The target was a segment of poly [ADP-ribose] polymerase, isoform X10, from the acalyptrate flies, and the binder was a helical miniprotein of 90 residues.

Target sequence: MDIELPYIAEYARTGRATCKGCKSSIPMDNLRIAVMVQSAFHDAKVPNWFHKTCFFKNQRPCSVGDIYNFGNLRFADQKELTDLKIYKEL

Starting binder sequence: SELLEAYEMLLDDETVEYTIRLAIRDRRRSRRFARNLLRLAERSPPARKRRYFRVLRRFLRQMRREGISPEMIREAERAVREMERIIRAQ

Predicted starting complex, target first:
Amino acid sequence: MDIELPYIAEYARTGRATCKGCKSSIPMDNLRIAVMVQSAFHDAKVPNWFHKTCFFKNQRPCSVGDIYNFGNLRFADQKELTDLKIYKEL
Amino acid sequence: SELLEAYEMLLDDETVEYTIRLAIRDRRRSRRFARNLLRLAERSPPARKRRYFRVLRRFLRQMRREGISPEMIREAERAVREMERIIRAQ
Repeated sequence: MDIELPYIAEYARTGRATCKGCKSSIPMDNLRIAVMVQSAFHDAKVPNWFHKTCFFKNQRPCSVGDIYNFGNLRFADQKELTDLKIYKEL
Repeated sequence: SELLEAYEMLLDDETVEYTIRLAIRDRRRSRRFARNLLRLAERSPPARKRRYFRVLRRFLRQMRREGISPEMIREAERAVREMERIIRAQ
């Protein structure tokens, strides 16, 4: 999937993805956020997945508007992410 | 650098699956994927070459499973044989 936004949020589809921040696996159904990065192997971008908390230790998006699929998250998760005070200042 | 970053993308099963899924959609991307796996494997230490081989075989298996064109499958089969030669040469 060719995504124009720099980040994607979703609930983990398997338990096999490894968080790029802490190097531990991300349990199935946990909220995870990816940085979309250029593949080393072809011309498409691929997700580097992070646990929600690890993502914000490593990345500072400008707002939740930078996160693809944000609107499909559970309302409580949308509210939590919107209320964070660690977004990049302009 | 480039070698380590590329290798690290292959350690995560979901990233590999995602990367393969994008590659099999398009003949040009498929060829680039195979070519880059071979190029990077050739430059990699022996232990790491085996992971490149597993990824390339998984790519071929996925193409066969999805009924990808015989021409693309033959190209991928040639790439697998070339990888075998690279590994045996060490």

The site included a target loop running from S39 to A44, with aromatic F41 and H42 beside acidic D43. Strand residues such as R32, V46 and P47 lay nearby, as did another loop carrying T14, R16, A17 and T18. All structures and outcomes here were computed, so each verdict reflects a prediction and not an experiment. Each candidate was built from, and compared with, the working design, meaning the best one so far.

## Candidate 1

Mutating M to E at position 9 and L to E at position 10 reduced predicted binding. In the binder's first helix, M9 had rested against target S39, A40 and F41, and L10 against F41. E9 gave up that packing and made a backbone hydrogen bond to target K20, while E10 still touched F41 and hydrogen-bonded to S39 and the A40 backbone. The new bonds may not have repaid the cost of placing charges near an aromatic ring.

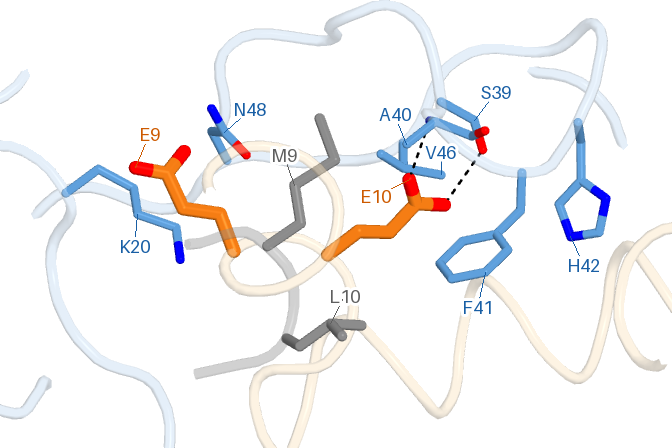
M to E at position 9 and L to E at position 10 near target K20, S39 and F41, with old side chains gray, new ones orange and target residues blue. Throughout, dashed lines are the polar contacts of just the one model drawn; the description keeps to bonds found in a majority of the models.

## Candidate 2

With R to Q at position 32, the binder was predicted to bind more tightly. The arginine, in the third helix, had lain against target H42. Glutamine kept that contact, added packing on target D43 and hydrogen-bonded to its backbone. Binder R28 and R29 also gained salt bridges to target D43 and D2, respectively. A shorter, neutral amide probably fitted better among these arginines. This became the working design.

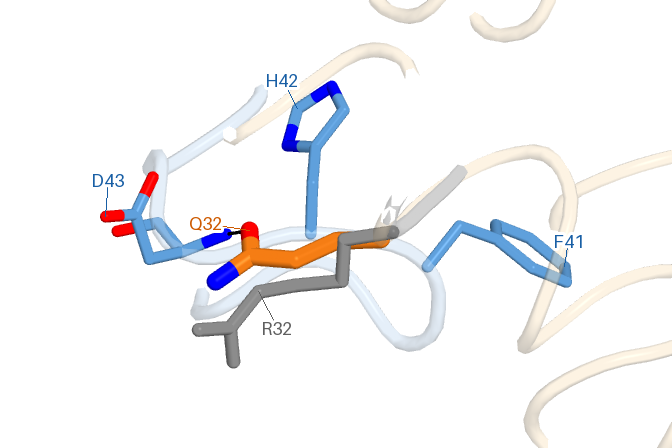
R to Q at position 32, beside target H42 and D43.

## Candidate 3

Changing Y to E at position 18 and L to Q at position 22, both in the second helix, left predicted binding unchanged. Binder Y18 had covered target V46 and P47, which glutamate only grazed. Q22 retained the leucine's contact with target H42 and added hydrogen bonds to H42 and the K45 backbone. Polar gains may have offset lost packing. The pair was not kept.

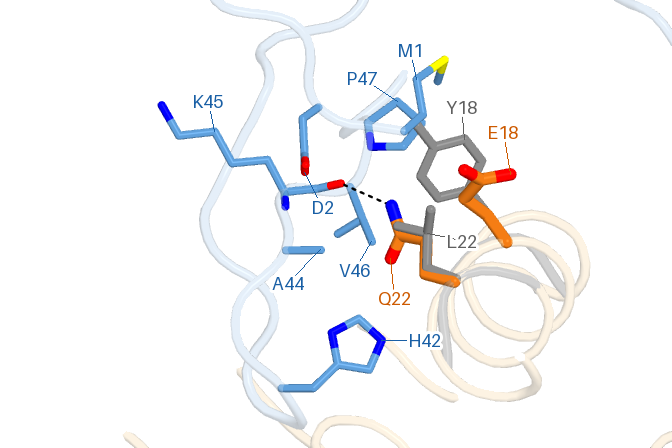
Y to E at position 18 and L to Q at position 22, with target H42, K45, V46 and P47.

## Candidate 4

M to Q at position 9, together with F to L at position 33, gave a predicted gain. Binder Q9 traded methionine's packing on target A40 and F41 for hydrogen bonds to the backbone of Q38 and A40, as an amide is well suited to do. In the third helix, L33 lost the phenylalanine's contact with target H42 but preserved its packing and backbone hydrogen bond with F41. Either mutation could have been responsible, and both were carried forward.

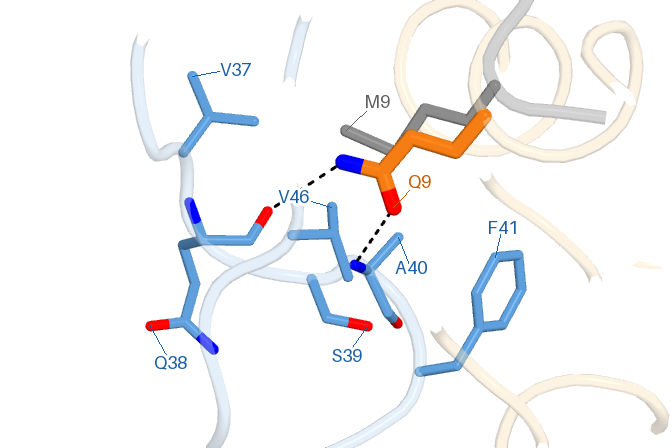
M to Q at position 9, near target Q38, S39 and A40.

## Candidate 5

E to A at position 66 and I to V at position 87 made no clear difference to the ranking. These positions, in the binder's fourth and fifth helices, had no stable contact with the target before or after, which probably explains the result. Neither mutation was retained.

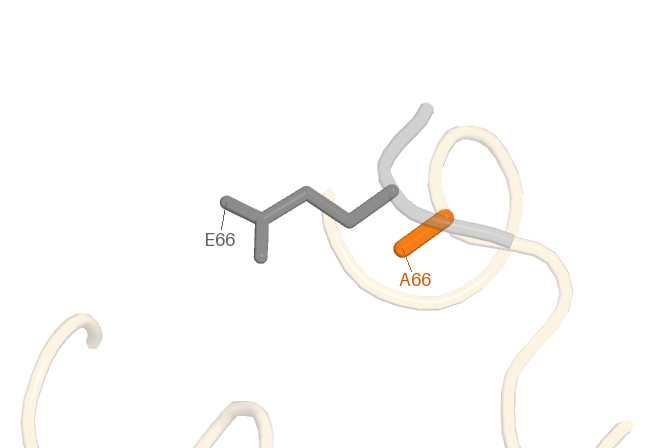
E to A at position 66, with no target residue close enough to draw.

## Candidate 6

The calculation strongly disfavored A to R at position 6 combined with A to K at position 23. Binder A6, in the first helix, had touched target F41, while A23, in the second, had just reached H42. The variant could not be placed reliably on the target, so its contacts were unknown. Long, charged side chains may not have fitted where the alanines had been.

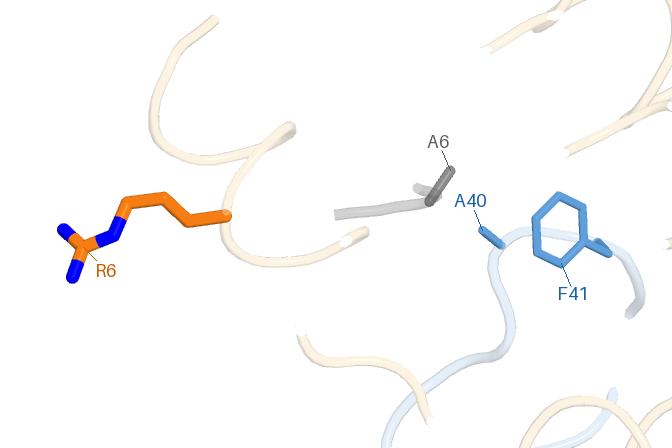
A to R at position 6 near target A40 and F41, with the variant laid onto the earlier design's pose.

## Candidate 7

Predicted binding held steady after D to Y at position 13 and L to K at position 40. In the binder's second helix, a salt bridge from D13 to target R16 gave way to tyrosine packing on that arginine. In the third, K40 touched target F41 as leucine had, and also reached A40. Lysine's hydrocarbon stem could plausibly stand in for leucine. The working design stayed as it was.

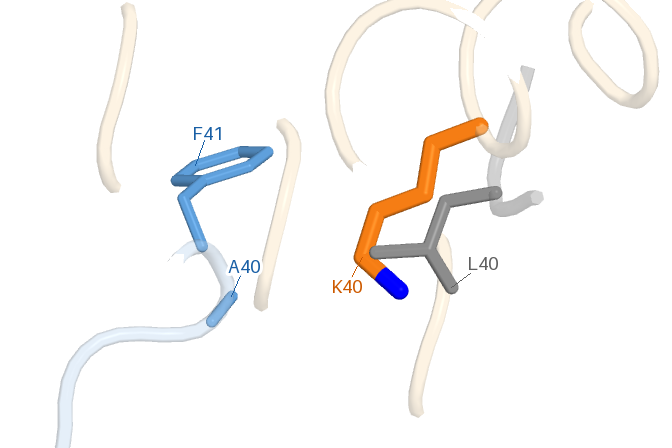
L to K at position 40, beside target A40 and F41.

## Candidate 8

The single mutation T to E at position 19 ranked lower. This threonine, in the binder's second helix, had sat against target F41 and H42. Glutamate kept the backbone hydrogen bond to H42 and added hydrogen bonds to target S39 and H42, but the packing disappeared. Nonpolar contact with the rings seemed to be worth more here than extra polar bonds.

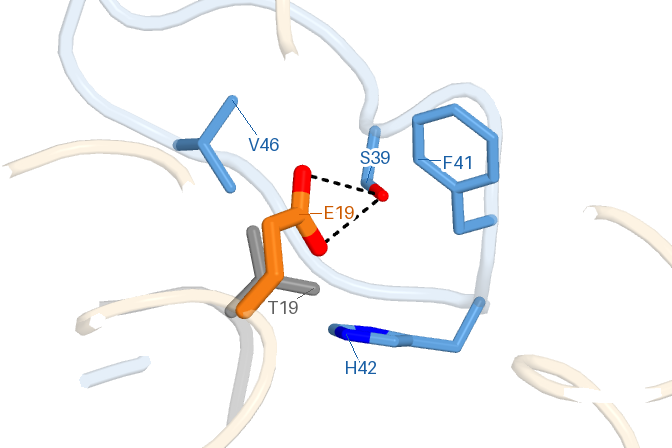
T to E at position 19, among target S39, F41 and H42.

## Candidate 9

D to V at position 12 and L to V at position 33 brought a large predicted loss. Binder D12, in the loop between the first two helices, had hydrogen-bonded to the backbone of target T18, and L33 had lain against target F41. No trustworthy complex emerged. Valine's side chain cannot hydrogen-bond, and it is shorter and less comfortable in a helix than leucine, so either change could have mattered.

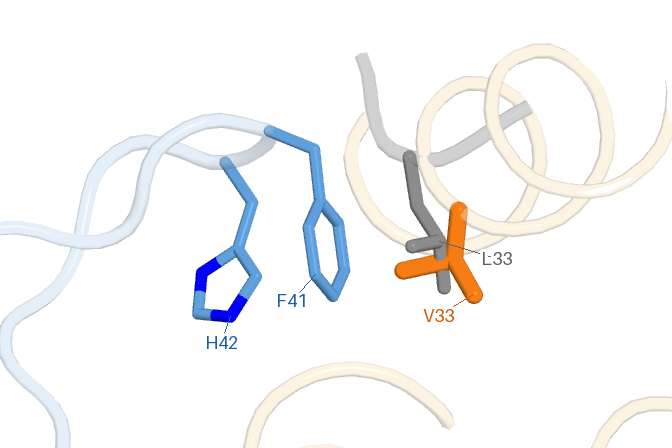
L to V at position 33, near target F41 and H42.

## Candidate 10

With L to A at position 40 and R to K at position 57, the design ranked about the same. The alanine only skimmed target F41, where leucine had packed, and binder position 57, in the fourth helix, made no lasting target contact either way. The leucine's contact therefore appeared dispensable, though neither mutation was adopted.

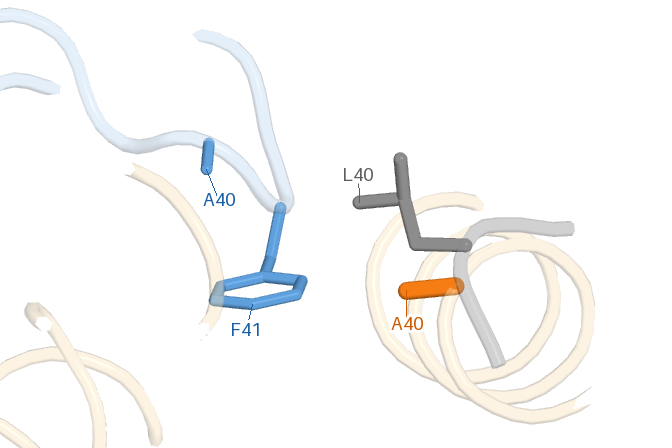
L to A at position 40, next to target A40 and F41.

## Candidate 11

A binder carrying Y to D at position 18 and L to F at position 37 was predicted to bind far more weakly. Binder Y18 had covered target V46 and P47, and L37, in the third helix, had contacted F41. The new binding arrangement was too uncertain to interpret. Since glutamate had been tolerated at position 18 in candidate 3, crowding by F37 was a plausible cause, although the shorter aspartate could also have contributed.

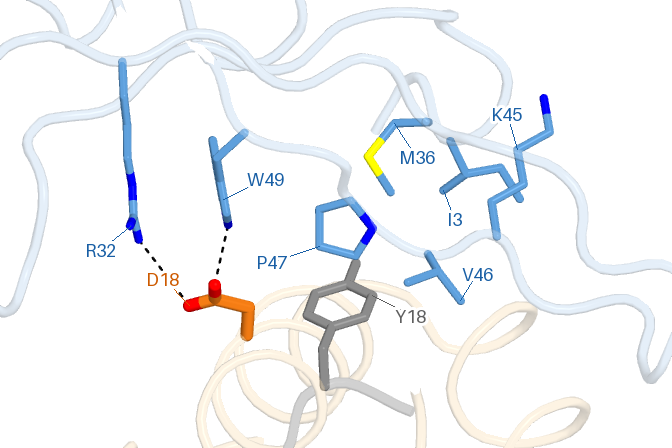
Y to D at position 18, near target V46, P47 and W49.

## Candidate 12

On its own, A to Y at position 23 sharply reduced predicted binding. The binder's alanine had only brushed target H42, and with tyrosine there was no dependable model of the complex. Together with candidate 6, this suggested that the position had little room for a large side chain, however little the alanine touched.

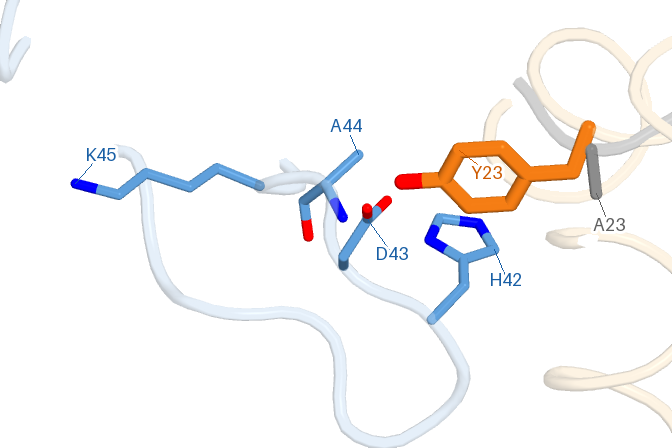
A to Y at position 23 near target H42, D43 and A44, with the variant laid onto the earlier design's pose.

## Candidate 13

E to Q at position 14, paired with Y to A at position 52, was disfavored by the calculation. Binder E14, in the second helix, had formed a salt bridge with target R32 and a hydrogen bond with T14. Neutral glutamine instead hydrogen-bonded to target E10 and R32. In the binder's fourth helix, alanine lost the tyrosine's contact with target F41. Losing the charge pair, the aromatic packing or both may explain the drop.

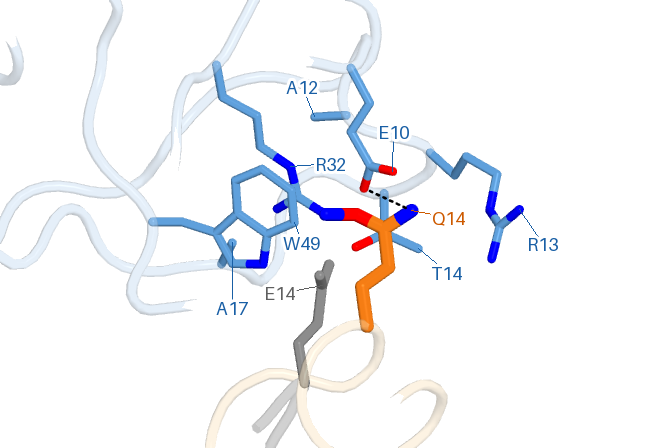
E to Q at position 14, with target E10, T14 and R32.

## Candidate 14

L to Y at position 40 left predicted binding essentially level. The binder's tyrosine maintained contact with target F41, and both touched A40 and hydrogen-bonded to its backbone. As with lysine and alanine, the position seemed indifferent to its side chain, and leucine stayed.

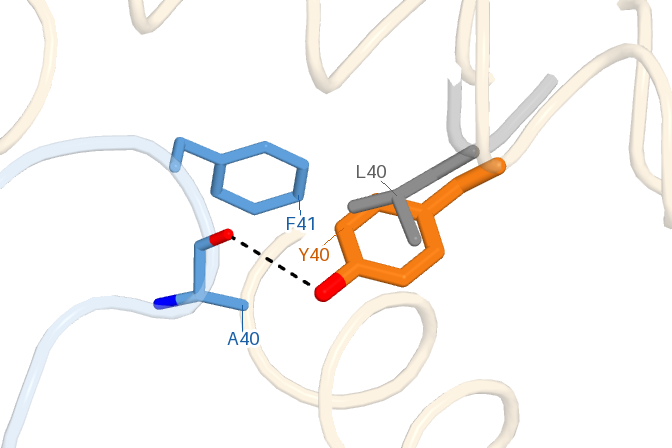
L to Y at position 40, alongside target A40 and F41.

## Candidate 15

Predicted binding was improved by T to I at position 19 with R to A at position 21. Binder I19 preserved threonine's packing on target F41 and H42 and its backbone hydrogen bond to H42. Neighboring position 21 had no persistent target contact before or after. The contacts alone did not explain the gain. A more hydrophobic residue against the rings would fit the result with glutamate, but the mutations were not tested separately. Both entered the working design.

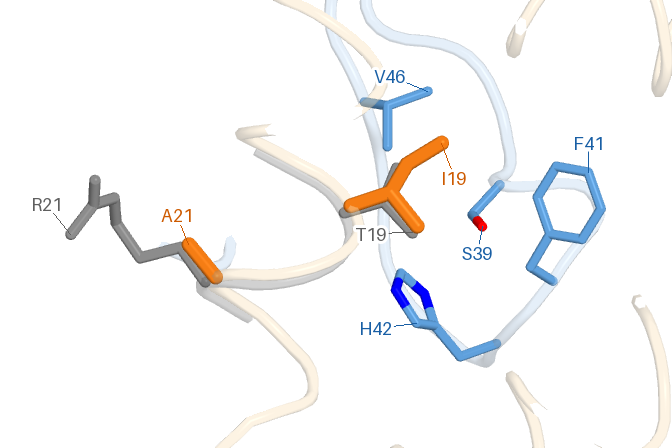
T to I at position 19 and R to A at position 21, with target F41 and H42.

## Candidate 16

A to R at position 6, made alone, produced a predicted loss. By then the alanine lay only lightly against target A40 and F41, and arginine found no stable partner. Binder Q9 lost its hydrogen bonds to the target backbone, and L11 replaced L10 against F41. The larger side chain had apparently displaced the first helix.

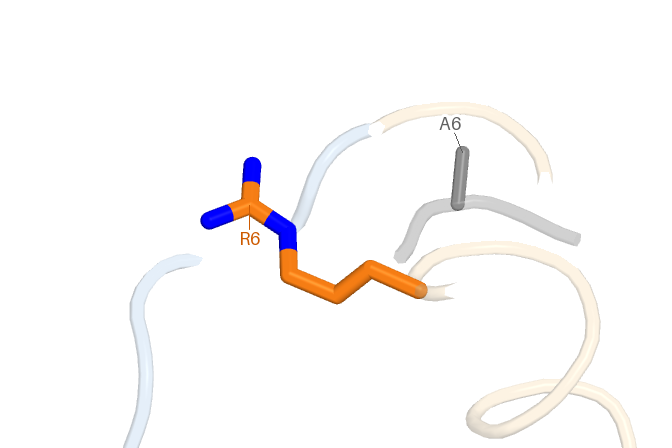
A to R at position 6, with the old binder laid onto the new pose and no target residue close enough to draw.

## Candidate 17

The binder ranked lower with L to M at position 10. Leucine had packed against target F41, whereas methionine made only glancing contacts with target K20, V37, V46 and N48. Both side chains are hydrophobic, so leucine's branched shape probably mattered as well.

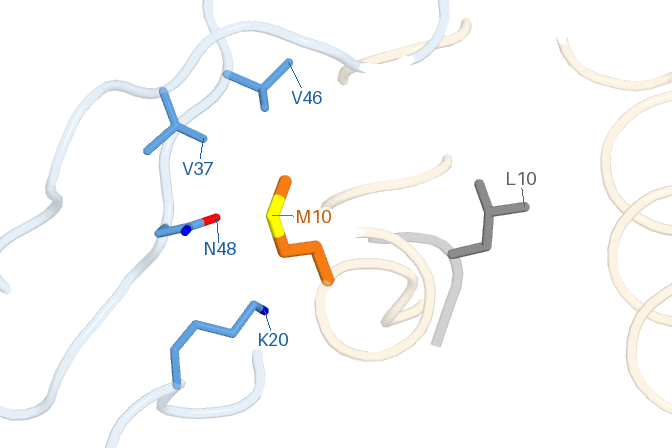
L to M at position 10 near target K20, V37, V46 and N48, with the old binder laid onto the new pose.

## Candidate 18

Q to D at position 9 and R to Y at position 29 greatly reduced predicted binding. Binder D9 lost the glutamine's hydrogen bonds to the target backbone, and L10 came off target F41. In the third helix, Y29 lay against target H42, D43 and A44 and hydrogen-bonded to the D43 backbone, but the arginine's salt bridges to target D2 and D43 were gone. Either set of losses could have driven the decline.

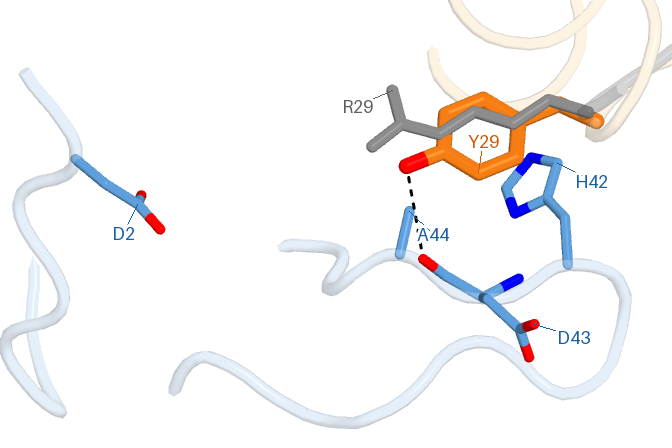
R to Y at position 29, among target D2, H42, D43 and A44.

## Candidate 19

Q to R at position 32 and L to F at position 33, both returns to starting residues, gave weaker predicted binding. Binder F33 regained contact with target H42, but binder R32 lacked the hydrogen bond to the target D43 backbone, and I19 moved from target F41 to V46. This agreed with candidate 2, while leaving the separate effect of position 33 unresolved.

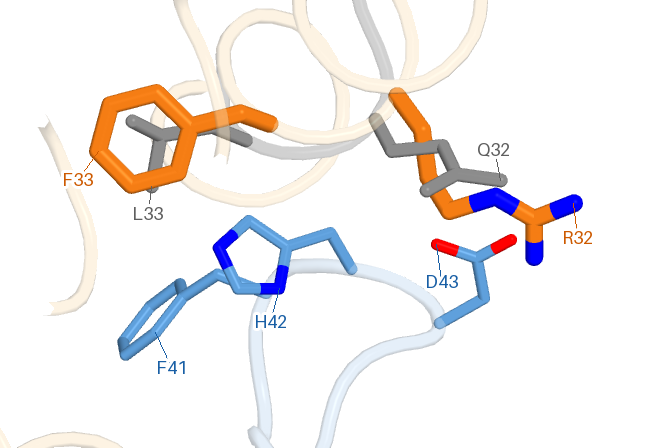
Q to R at position 32 and L to F at position 33, beside target F41, H42 and D43.

## What the predictions favored

Candidate 15 was the best design overall, ranking far above the start with a confidently predicted interface. It carried the new residues Q9, I19, A21, Q32 and L33.

Final binder sequence: SELLEAYEQLLDDETVEYIIALAIRDRRRSRQLARNLLRLAERSPPARKRRYFRVLRRFLRQMRREGISPEMIREAERAVREMERIIRAQ

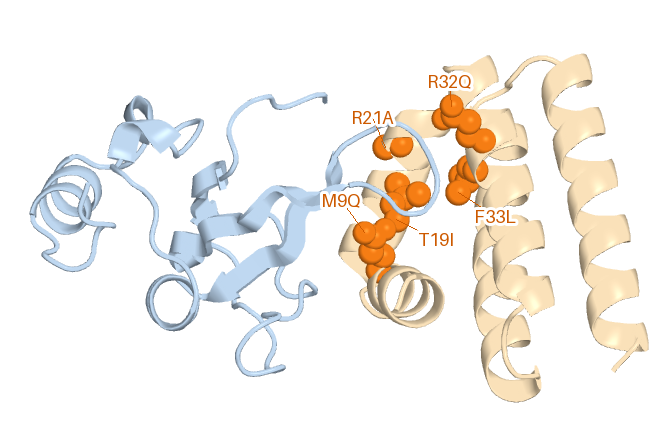
The final complex, with the target pale blue, the binder pale orange and side chains that differ from the start shown as orange spheres.

The predictions favored a largely nonpolar cradle around target F41, formed by binder L10, I19, L33, L37 and Y52, with N36 hydrogen-bonding to the F41 backbone. Binder I19 and L22 lay against target H42, and Y18 covered V46 and P47.

Around this core, the favored design offered neutral amides to the target's loop backbone through Q9 and Q32, with the clearest evidence for Q32. It also matched charges: binder R28 and R29 faced target D43, R29 also reached D2, binder D13 and E17 faced target R16, and binder E14 paired with target R32. Binder D12 hydrogen-bonded to target T18. Not every contact appeared essential, since position 40 accepted varied side chains and paired changes involving 13, 18 and 22 were neutral.

The calculations argued against bulky residues at binder positions 6 and 23, methionine at 10 and glutamate at 19. Acids at 9 and 10, valine at 12 or 33, phenylalanine at 37, and loss of E14, R29 or Y52 were also suspect, though tested only in pairs. Above all, the predictions disfavored giving up close packing on target F41 and H42 for extra hydrogen bonds.